Stepwise edits to a minibinder against a Pseudomonas protein

The target is a large polyvalent protein associated domain-containing protein from Pseudomonas.

Target sequence: MKTKKIKSIINNVEKYVTFKYDSTHIKLKFSEADNFTKVYTAEDIYQCLAKVRADFPHIKFLCKGAKINVRPSSMASQMSGGMVAYELTLGKRATREDLVNIFDFEEHNLTSDPNEQYNFYKKWITSIGADRTETADPKDSND

Starting minibinder sequence: RKEEEEEEIELRIELEFFQDWFFEWMEDNENLTGGGIKKAIKAFSRFFIKMMRKYGSEDFPFLFPRFLKIFFRRR

Predicted starting complex, target first:
């Protein structure tokens, strides 16, 4: 397993917490000090992190994976194990330039509720589908 | 009806993300090794299975031609 320490806020105090993970077999465990949690499993590490965040709502994890607007596509999930995800902007397509590592430091726009990340993603889907005037088929002379 | 429109938008977006990852993989000659090829094939297969399960398990023949059209666009 690989080890990652990230900054967190626990009881209004900044502390480093430890994750151990396997992005190939999709395993994640978490520790505030010396005691690790059970091993979390999911479709990817991003979802494992979401499960940890749901189980520890009193901890503010200061990482990109906890941002309301960060979510992997299905291919990002399959190819990276969910270690990279897109930082989404309403009304804009996401490209490789928008990929971030879920454990990189972040202190803004965080949520402890993974449902808020899903809701933002659905809003983003609508914002680019409804506002898109992207090139249609080669028959652009039509509507 | 809105649900179906949102699903078509989401499928298109997922296929565009797939295209980005696929072309990056094609440009990276290191991914053409035995290990890199197996990883990519597994990821591609899991992606297609997920798309079929979510968007077109019973309507896959209807959705598959649209996927091929998007996949082979040159943009």
């Amino acid at each position: 397993m690989k080890t990652k320490k990230i900054k967190s806020i626990i009881n209004n105090v900044e502390k480093y917490v430890t994750f151990k993970y396997d992005s190939t077999h999709i395993k994640l465990k978490f520790s505030e000090a010396d005691n690790f949690t059970k091993v979390y499993t999911a479709e990817d590490i991003y979802q494992c992190l979401a499960k940890v965040r749901a189980d520890f709502p009193h901890i503010k994890f200061l990482c990109k994976g906890a941002k309301i607007n960060v979510r992997p596509s299905s291919m990002a999930s399959q190819m990276s194990g969910g270690m990279v995800a897109y930082e989404l902007t309403l009304g804009k397509r996401a490209t490789r330039e928008d990929l971030v590592n879920i454990f990189d430091f972040e202190e803004h726009n965080l949520t402890s509720d993974p449902n808020e990340q899903y809701n933002f993603y659905k809003k983003w889907i609508t914002s680019i589908g409804a506002d898109r005037t992207e090139t249609a088929d080669p028959k652009d002379s039509n509507d | 009806r809105k649900e179906e429109e949102e699903e078509e938008i989401e499928l298109r977006i997922e296929l565009e993300f797939f295209q980005d990852w696929f072309f990056e993989w094609m440009e990276d000659n290191e991914n053409l090794t035995g290990g890199g090829i197996k990883k990519a094939i597994k990821a591609f297969s899991r992606f297609f299975i997920k798309m079929m399960r979510k968007y077109g398990s019973e309507d896959f023949p209807f959705l598959f031609p649209r996927f091929l059209k998007i996949f082979f666009r040159r943009r």

Every structure and binding outcome below is a computed prediction, and none has been measured.

Step 1. The Glu5His and Ile13Thr variant is predicted to perform better against the target than the starting design. Both edits lie in binder helix 1, where position 5 makes no steady contact before or after. Ile13 packs against target Trp124, Ile125 and Ile128, and the smaller, still branched threonine stays on Trp124 and Ile125. These contacts do not explain the gain. The variant becomes the working design.

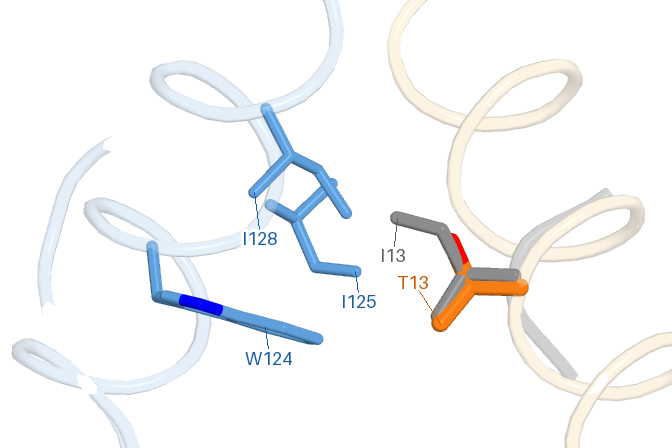
Ile13Thr beside target Trp124, Ile125 and Ile128, with the old side chain in gray, the new in orange and target residues in blue. Only one of the repeated predictions is pictured each time, with dashes for its possible hydrogen bonds; the description keeps to bonds found in a majority of the models.

Step 2. Phe44Asn, Arg46Gln, Phe47Ser and Lys50Leu are evaluated together, and the result is a far looser predicted binder than the working design. No reliable pose emerges. In binder helix 2, both phenylalanines cover target Met75, Arg46 rests on target Gln78, and Lys50 hydrogen-bonds to target Ser74. Small polar side chains probably cover methionine poorly, and leucine cannot supply the hydrogen bond. The edits are dropped.

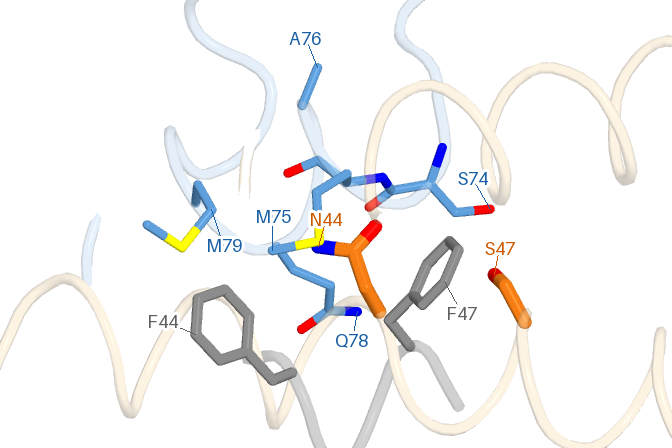
Phe47Ser and Phe44Asn laid onto the earlier pose, near target Ser74, Met75 and Met79.

Step 3. With Phe17Leu and Trp21Gln engineered into the binder, the target is expected to find it a much looser partner. The variant cannot be placed with confidence and is discarded. Phe17 lies against target Ser73, Tyr86, Ala94 and Trp124. Trp21 spans target Met75, Ala76, Met79, Val84 and Leu99 and hydrogen-bonds to Tyr86. Glutamine can form hydrogen bonds but lacks the broad ring that suits this nonpolar patch.

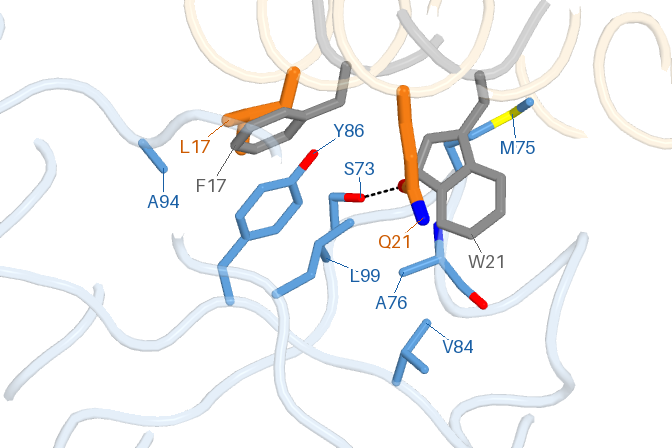
Trp21Gln and Phe17Leu near target Met75, Val84, Tyr86 and Ala94.

Step 4. Arg1Met, Lys2Leu, Ala43Gly and Arg73Leu together count as a loss for predicted binding. Binder positions 1, 2 and 73 have little or no target contact. Ala43 packs against target Gln78 and Met79, which glycine only grazes, and binder Trp21 loses target Leu99. Removing the methyl group may loosen both the packing and helix 2, although that edit is not isolated. The working design stands.

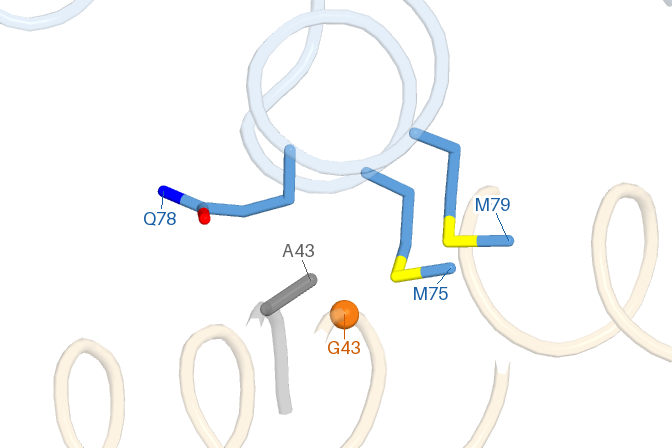
Ala43Gly beside target Met75, Gln78 and Met79.

Step 5. For Phe17Tyr with Phe18Met, predicted binding is greatly worsened. The pair gives no dependable pose and is rejected. Tyrosine adds a hydroxyl that may not fit where Phe17 meets target Tyr86, Ala94 and Trp124, while methionine replaces the rigid ring of Phe18 on target Met75 with a flexible chain. Either could be responsible.

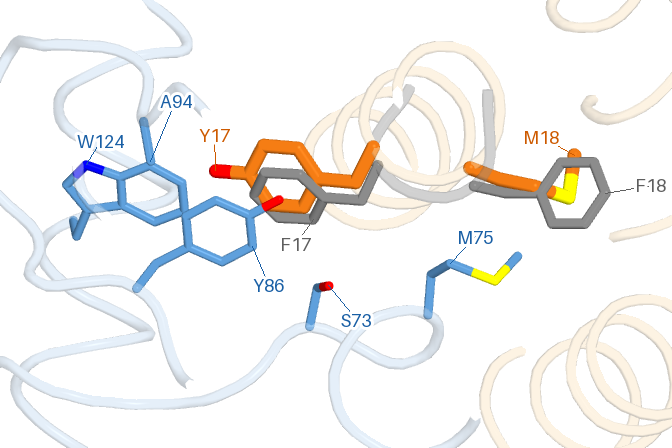
Phe17Tyr and Phe18Met near target Met75, Tyr86, Ala94 and Trp124.

Step 6. The variant carrying Phe17Leu, Glu24Met, Ile41Phe and Phe67Tyr is modelled as a better binder than the working design. Leu17 keeps target Ser73, Tyr86 and Ala94 but lets go of Trp124. Met24 gives up a salt bridge to target Arg96 while packing on both Arg96 and Leu99, and binder Glu27 takes over the charge pairing. Binder positions 41 and 67 stay off the interface. Wider nonpolar coverage with a replacement salt bridge may explain the gain, and the tolerance of Leu17 points to Trp21Gln as the likelier problem in step 3. All four edits are kept.

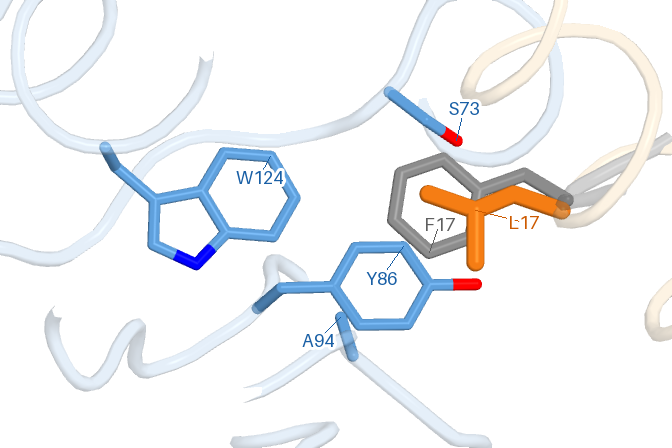
Phe17Leu beside target Ser73, Tyr86, Ala94 and Trp124.

Step 7. The Glu6Phe and Lys39His variant is predicted to outperform the working design. Phe6 exchanges a salt bridge with target Lys122 for packing on Lys122 and Ile125. Unlike Lys39, His39 reaches target Met79, packing on it and hydrogen-bonding to its backbone. Binder Ala40 and Phe44 also gain Met79, while binder Trp25 loses it and Glu10 loses its salt bridge to Lys122. The new contacts appear to outweigh those surrendered, and both edits are carried forward.

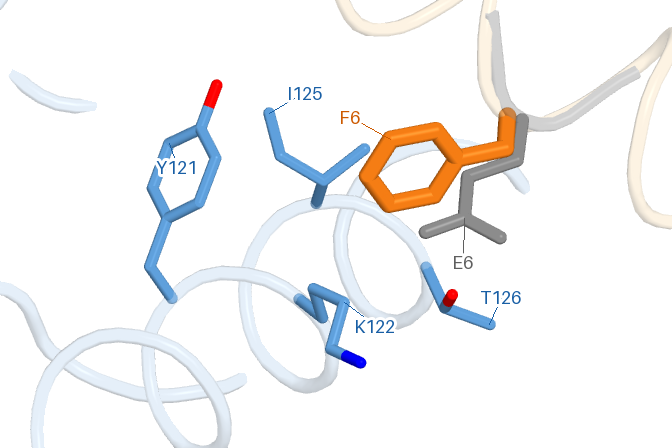
Glu6Phe beside target Tyr121, Lys122, Ile125 and Thr126.

Step 8. Glu14His and Phe18Ile are evaluated next, and the predicted result is a much looser binder. No pose is convincing, and neither edit is kept. Glu14 hydrogen-bonds to both the side chain and backbone of target Ser74, an arrangement that suits a carboxylate and that histidine may not reproduce. Isoleucine also offers target Met75 less surface than Phe18 does.

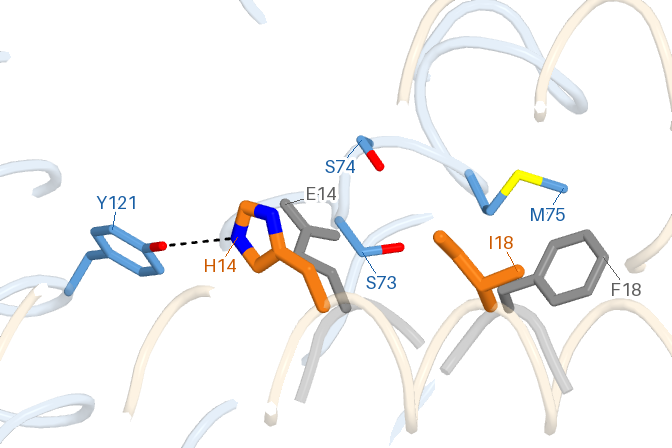
Glu14His and Phe18Ile near target Ser73, Ser74 and Met75.

Step 9. If Arg12Asp, Glu14Thr, Met24Trp and Lys50Thr are introduced, the target is predicted to find a far looser partner. The binding geometry becomes uncertain. Asp12 removes a like charge near target Arg93, but the short threonines probably cannot reach target Ser74 as Glu14 and Lys50 do. The salt bridge from Lys50 to target Glu43 is also forfeited, and Trp24 may crowd target Arg96 and Leu99. The set is discarded.

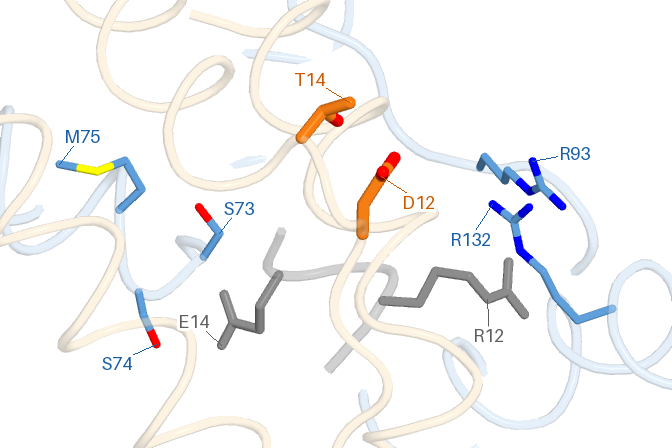
Glu14Thr and Arg12Asp laid onto the earlier pose, near target Ser74, Arg93 and Arg132.

Step 10. His5Ile with Phe6Val is about neutral for predicted binding. Binder position 5 stays clear of the target, and Val6 only brushes target Lys122, Ile125 and Thr126. Binder Glu10 regains its salt bridge to Lys122 but stops packing on target Tyr121. These changes may offset one another, so a ring at position 6 seems dispensable. The working design keeps His5 and Phe6.

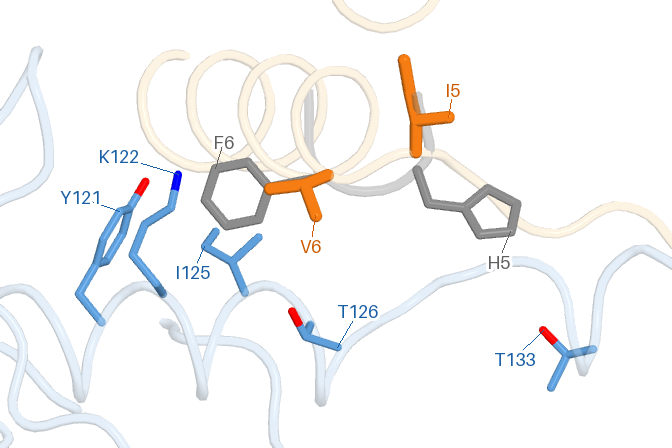
Phe6Val and His5Ile near target Lys122, Ile125 and Thr126.

Step 11. For Phe6Trp, Glu14Asn, Phe18Leu and Lys50Tyr, the computed verdict is sharply worsened binding. The variant has no trustworthy pose and is dropped. Both binder residues that hydrogen-bond to target Ser74 are replaced, the charge facing target Glu43 disappears, and target Met75 loses the Phe18 ring. Any of these could matter, leaving the fit of Trp6 against target Lys122 and Ile125 unresolved.

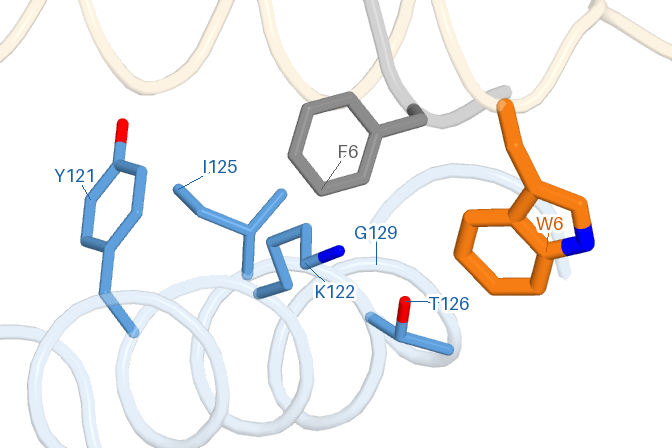
Phe6Trp laid onto the earlier pose, near target Lys122, Ile125 and Thr126.

Step 12. The Glu10Lys and Phe47Gly variant is expected to be a far worse binder than the working design. It cannot be reliably placed and is rejected. Glu10 hydrogen-bonds to target Tyr121 and packs on Tyr121 and Ile125, whereas lysine would bring a positive charge near target Lys122. Glycine removes the ring that covers target Ser74 and Met75 and may also destabilize binder helix 2.

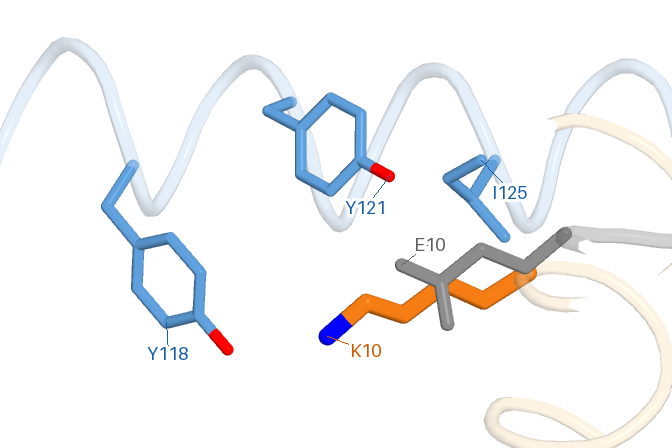
Glu10Lys beside target Tyr118, Tyr121 and Ile125.

Step 13. The Arg12Gln and Phe47Asn variant is predicted to perform far worse against the target. Gln12 removes the like charge near target Arg93 and makes no steady contact. Asn47 still touches target Ser74 and Met75 and adds Gln78, and binder Glu14 gains target Ser73. However, binder His39 and Ala40 lose target Met79. A small amide probably seats helix 2 less well than the phenyl ring, consistent with steps 2 and 12. Neither edit is retained.

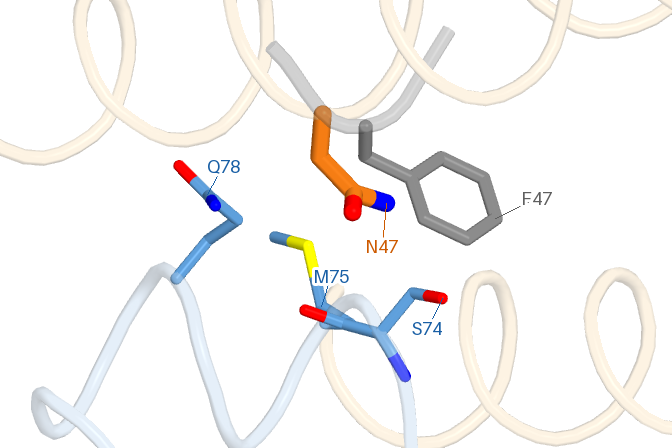
Phe47Asn beside target Ser74, Met75 and Gln78.

Step 14. Evaluating Glu14Arg, Trp21Phe, His39Phe and Arg46Glu together gives a much looser predicted binder. No credible pose remains. Phenylalanine cannot make the hydrogen bond from Trp21 to target Tyr86 or that from His39 to the target Met79 backbone. The other edits reverse the charges facing target Ser74 and Gln78. Their separate effects are unknown, and all are dropped.

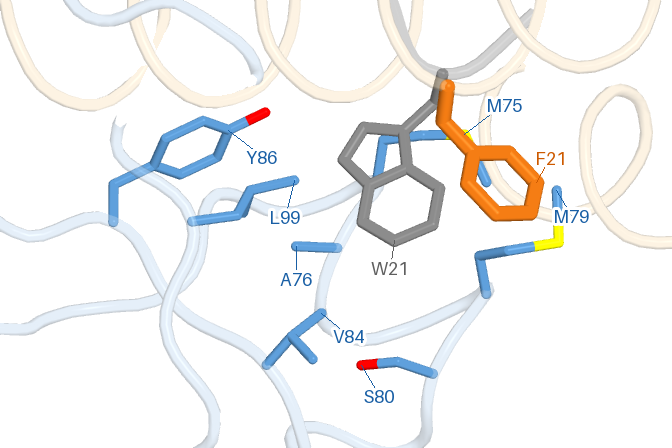
Trp21Phe laid onto the earlier pose, near target Met75, Met79, Val84 and Tyr86.

Step 15. With Glu16Leu and Phe44Leu in the binder, the target is expected to find it a far looser partner. Position 16 only skims target Arg93 in either form. Phe44 packs on target Met75 and Met79, but Leu44 holds neither. This is the likelier cause, suggesting that the site needs the reach of a ring as well as nonpolar character. The working design is unchanged.

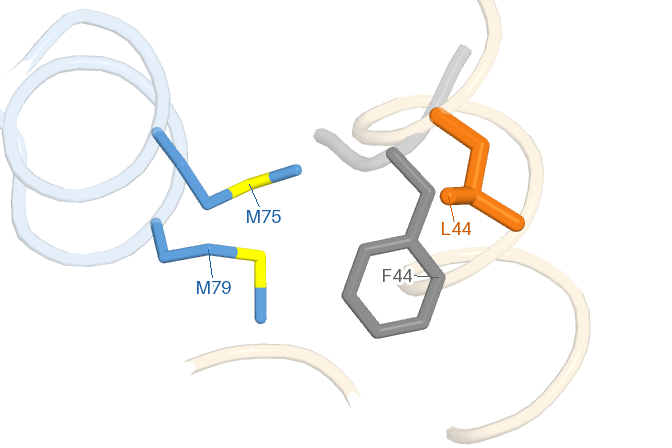
Phe44Leu beside target Met75 and Met79.

Step 16. Trp25Phe with Asn29Ile counts as a win for predicted binding. Neither helix 1 position steadily touches the target before or after, and binder His39 stops packing on target Met79 while keeping its hydrogen bond. The contacts do not account for the improvement, which might arise within the binder's own fold. Both edits enter the working design.

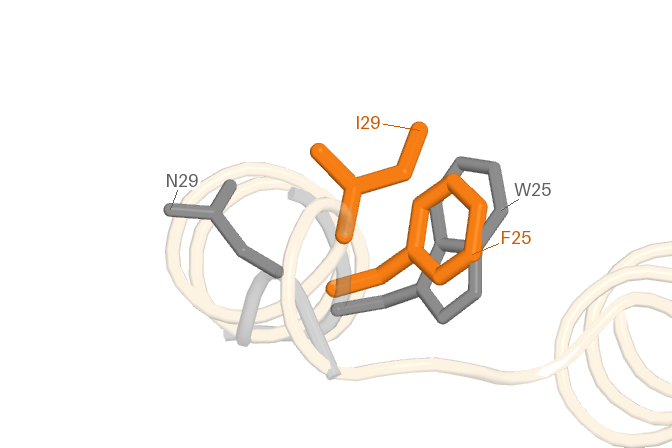
Trp25Phe and Asn29Ile, with no target residue close enough to be drawn.

Step 17. For Ile9Phe, Glu10Phe, Phe18Asp and His39Trp, predicted binding is greatly worsened. The pose is unresolved and the set is rejected. Phe9 may be too bulky where isoleucine meets target Ile125, Ile128 and Gly129, and Phe10 cannot hydrogen-bond to target Tyr121. Asp18 would place a charge against nonpolar target Met75, while Trp39 may disturb the hydrogen bond to target Met79.

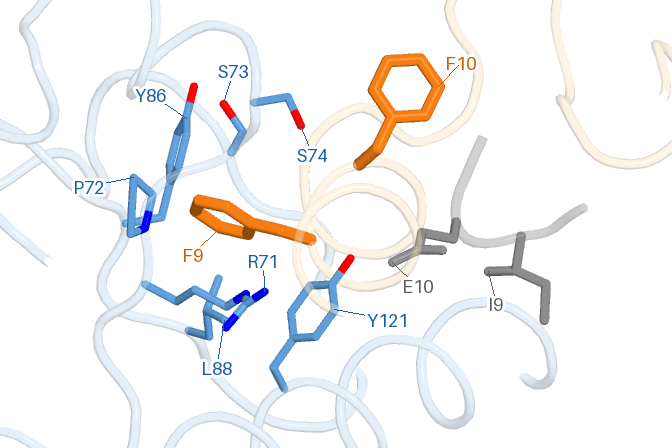
Ile9Phe and Glu10Phe laid onto the earlier pose, near target Ser73, Ser74, Tyr86 and Tyr121.

Step 18. The Arg12Met and Ala40Ser variant is modelled as a far worse binder than the working design. Met12 grazes target Arg132 and Ser40 still packs on target Met79, but the pose shifts. Binder Thr13, Ile29 and Thr33 gain target Arg132, Met79 and Ser80, respectively, while binder Ile9, Met24 and Glu27 lose target Ile128, Leu99 and Arg96. A hydroxyl beside Met79 may promote the shift, though neither edit is isolated. Both are dropped.

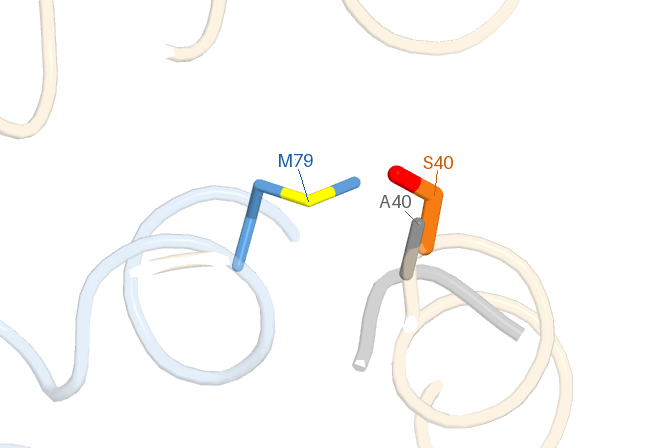
Ala40Ser beside target Met79.

The best design is that of step 16, which has a confidently modelled interface and is predicted to bind far better than the start. It carries Glu5His, Glu6Phe, Ile13Thr, Phe17Leu, Glu24Met, Trp25Phe, Asn29Ile, Lys39His, Ile41Phe and Phe67Tyr.

Final sequence: RKEEHFEEIELRTELELFQDWFFMFMEDIENLTGGGIKHAFKAFSRFFIKMMRKYGSEDFPFLFPRYLKIFFRRR

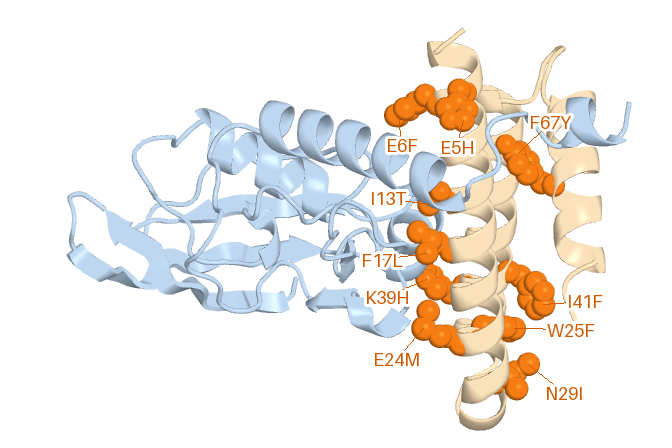
The final complex, with the target in pale blue, the binder in pale orange and side chains that differ from the start as orange spheres.

The predictions favor aromatic cover of target Met75 and Met79 by binder Phe18, Trp21, Phe44 and Phe47, with alanines at 40 and 43 fitting close to Met79. They also favor polar anchors from the binder to the target: Glu14 and Lys50 to Ser74, Lys50 to Glu43, Glu10 to Tyr121, Trp21 to Tyr86, Glu27 to Arg96 and His39 to the Met79 backbone. Binder Phe6, Ile9, Thr13, Leu17 and Met24 extend the packing along helix 1, where smaller side chains are tolerated at 6, 13 and 17. The predictions disfavor shrinking the central aromatics or making them polar, replacing the partners of Ser74, and putting glycine at the helix 2 interface. Because every step combines edits, these preferences remain inferences for any single position.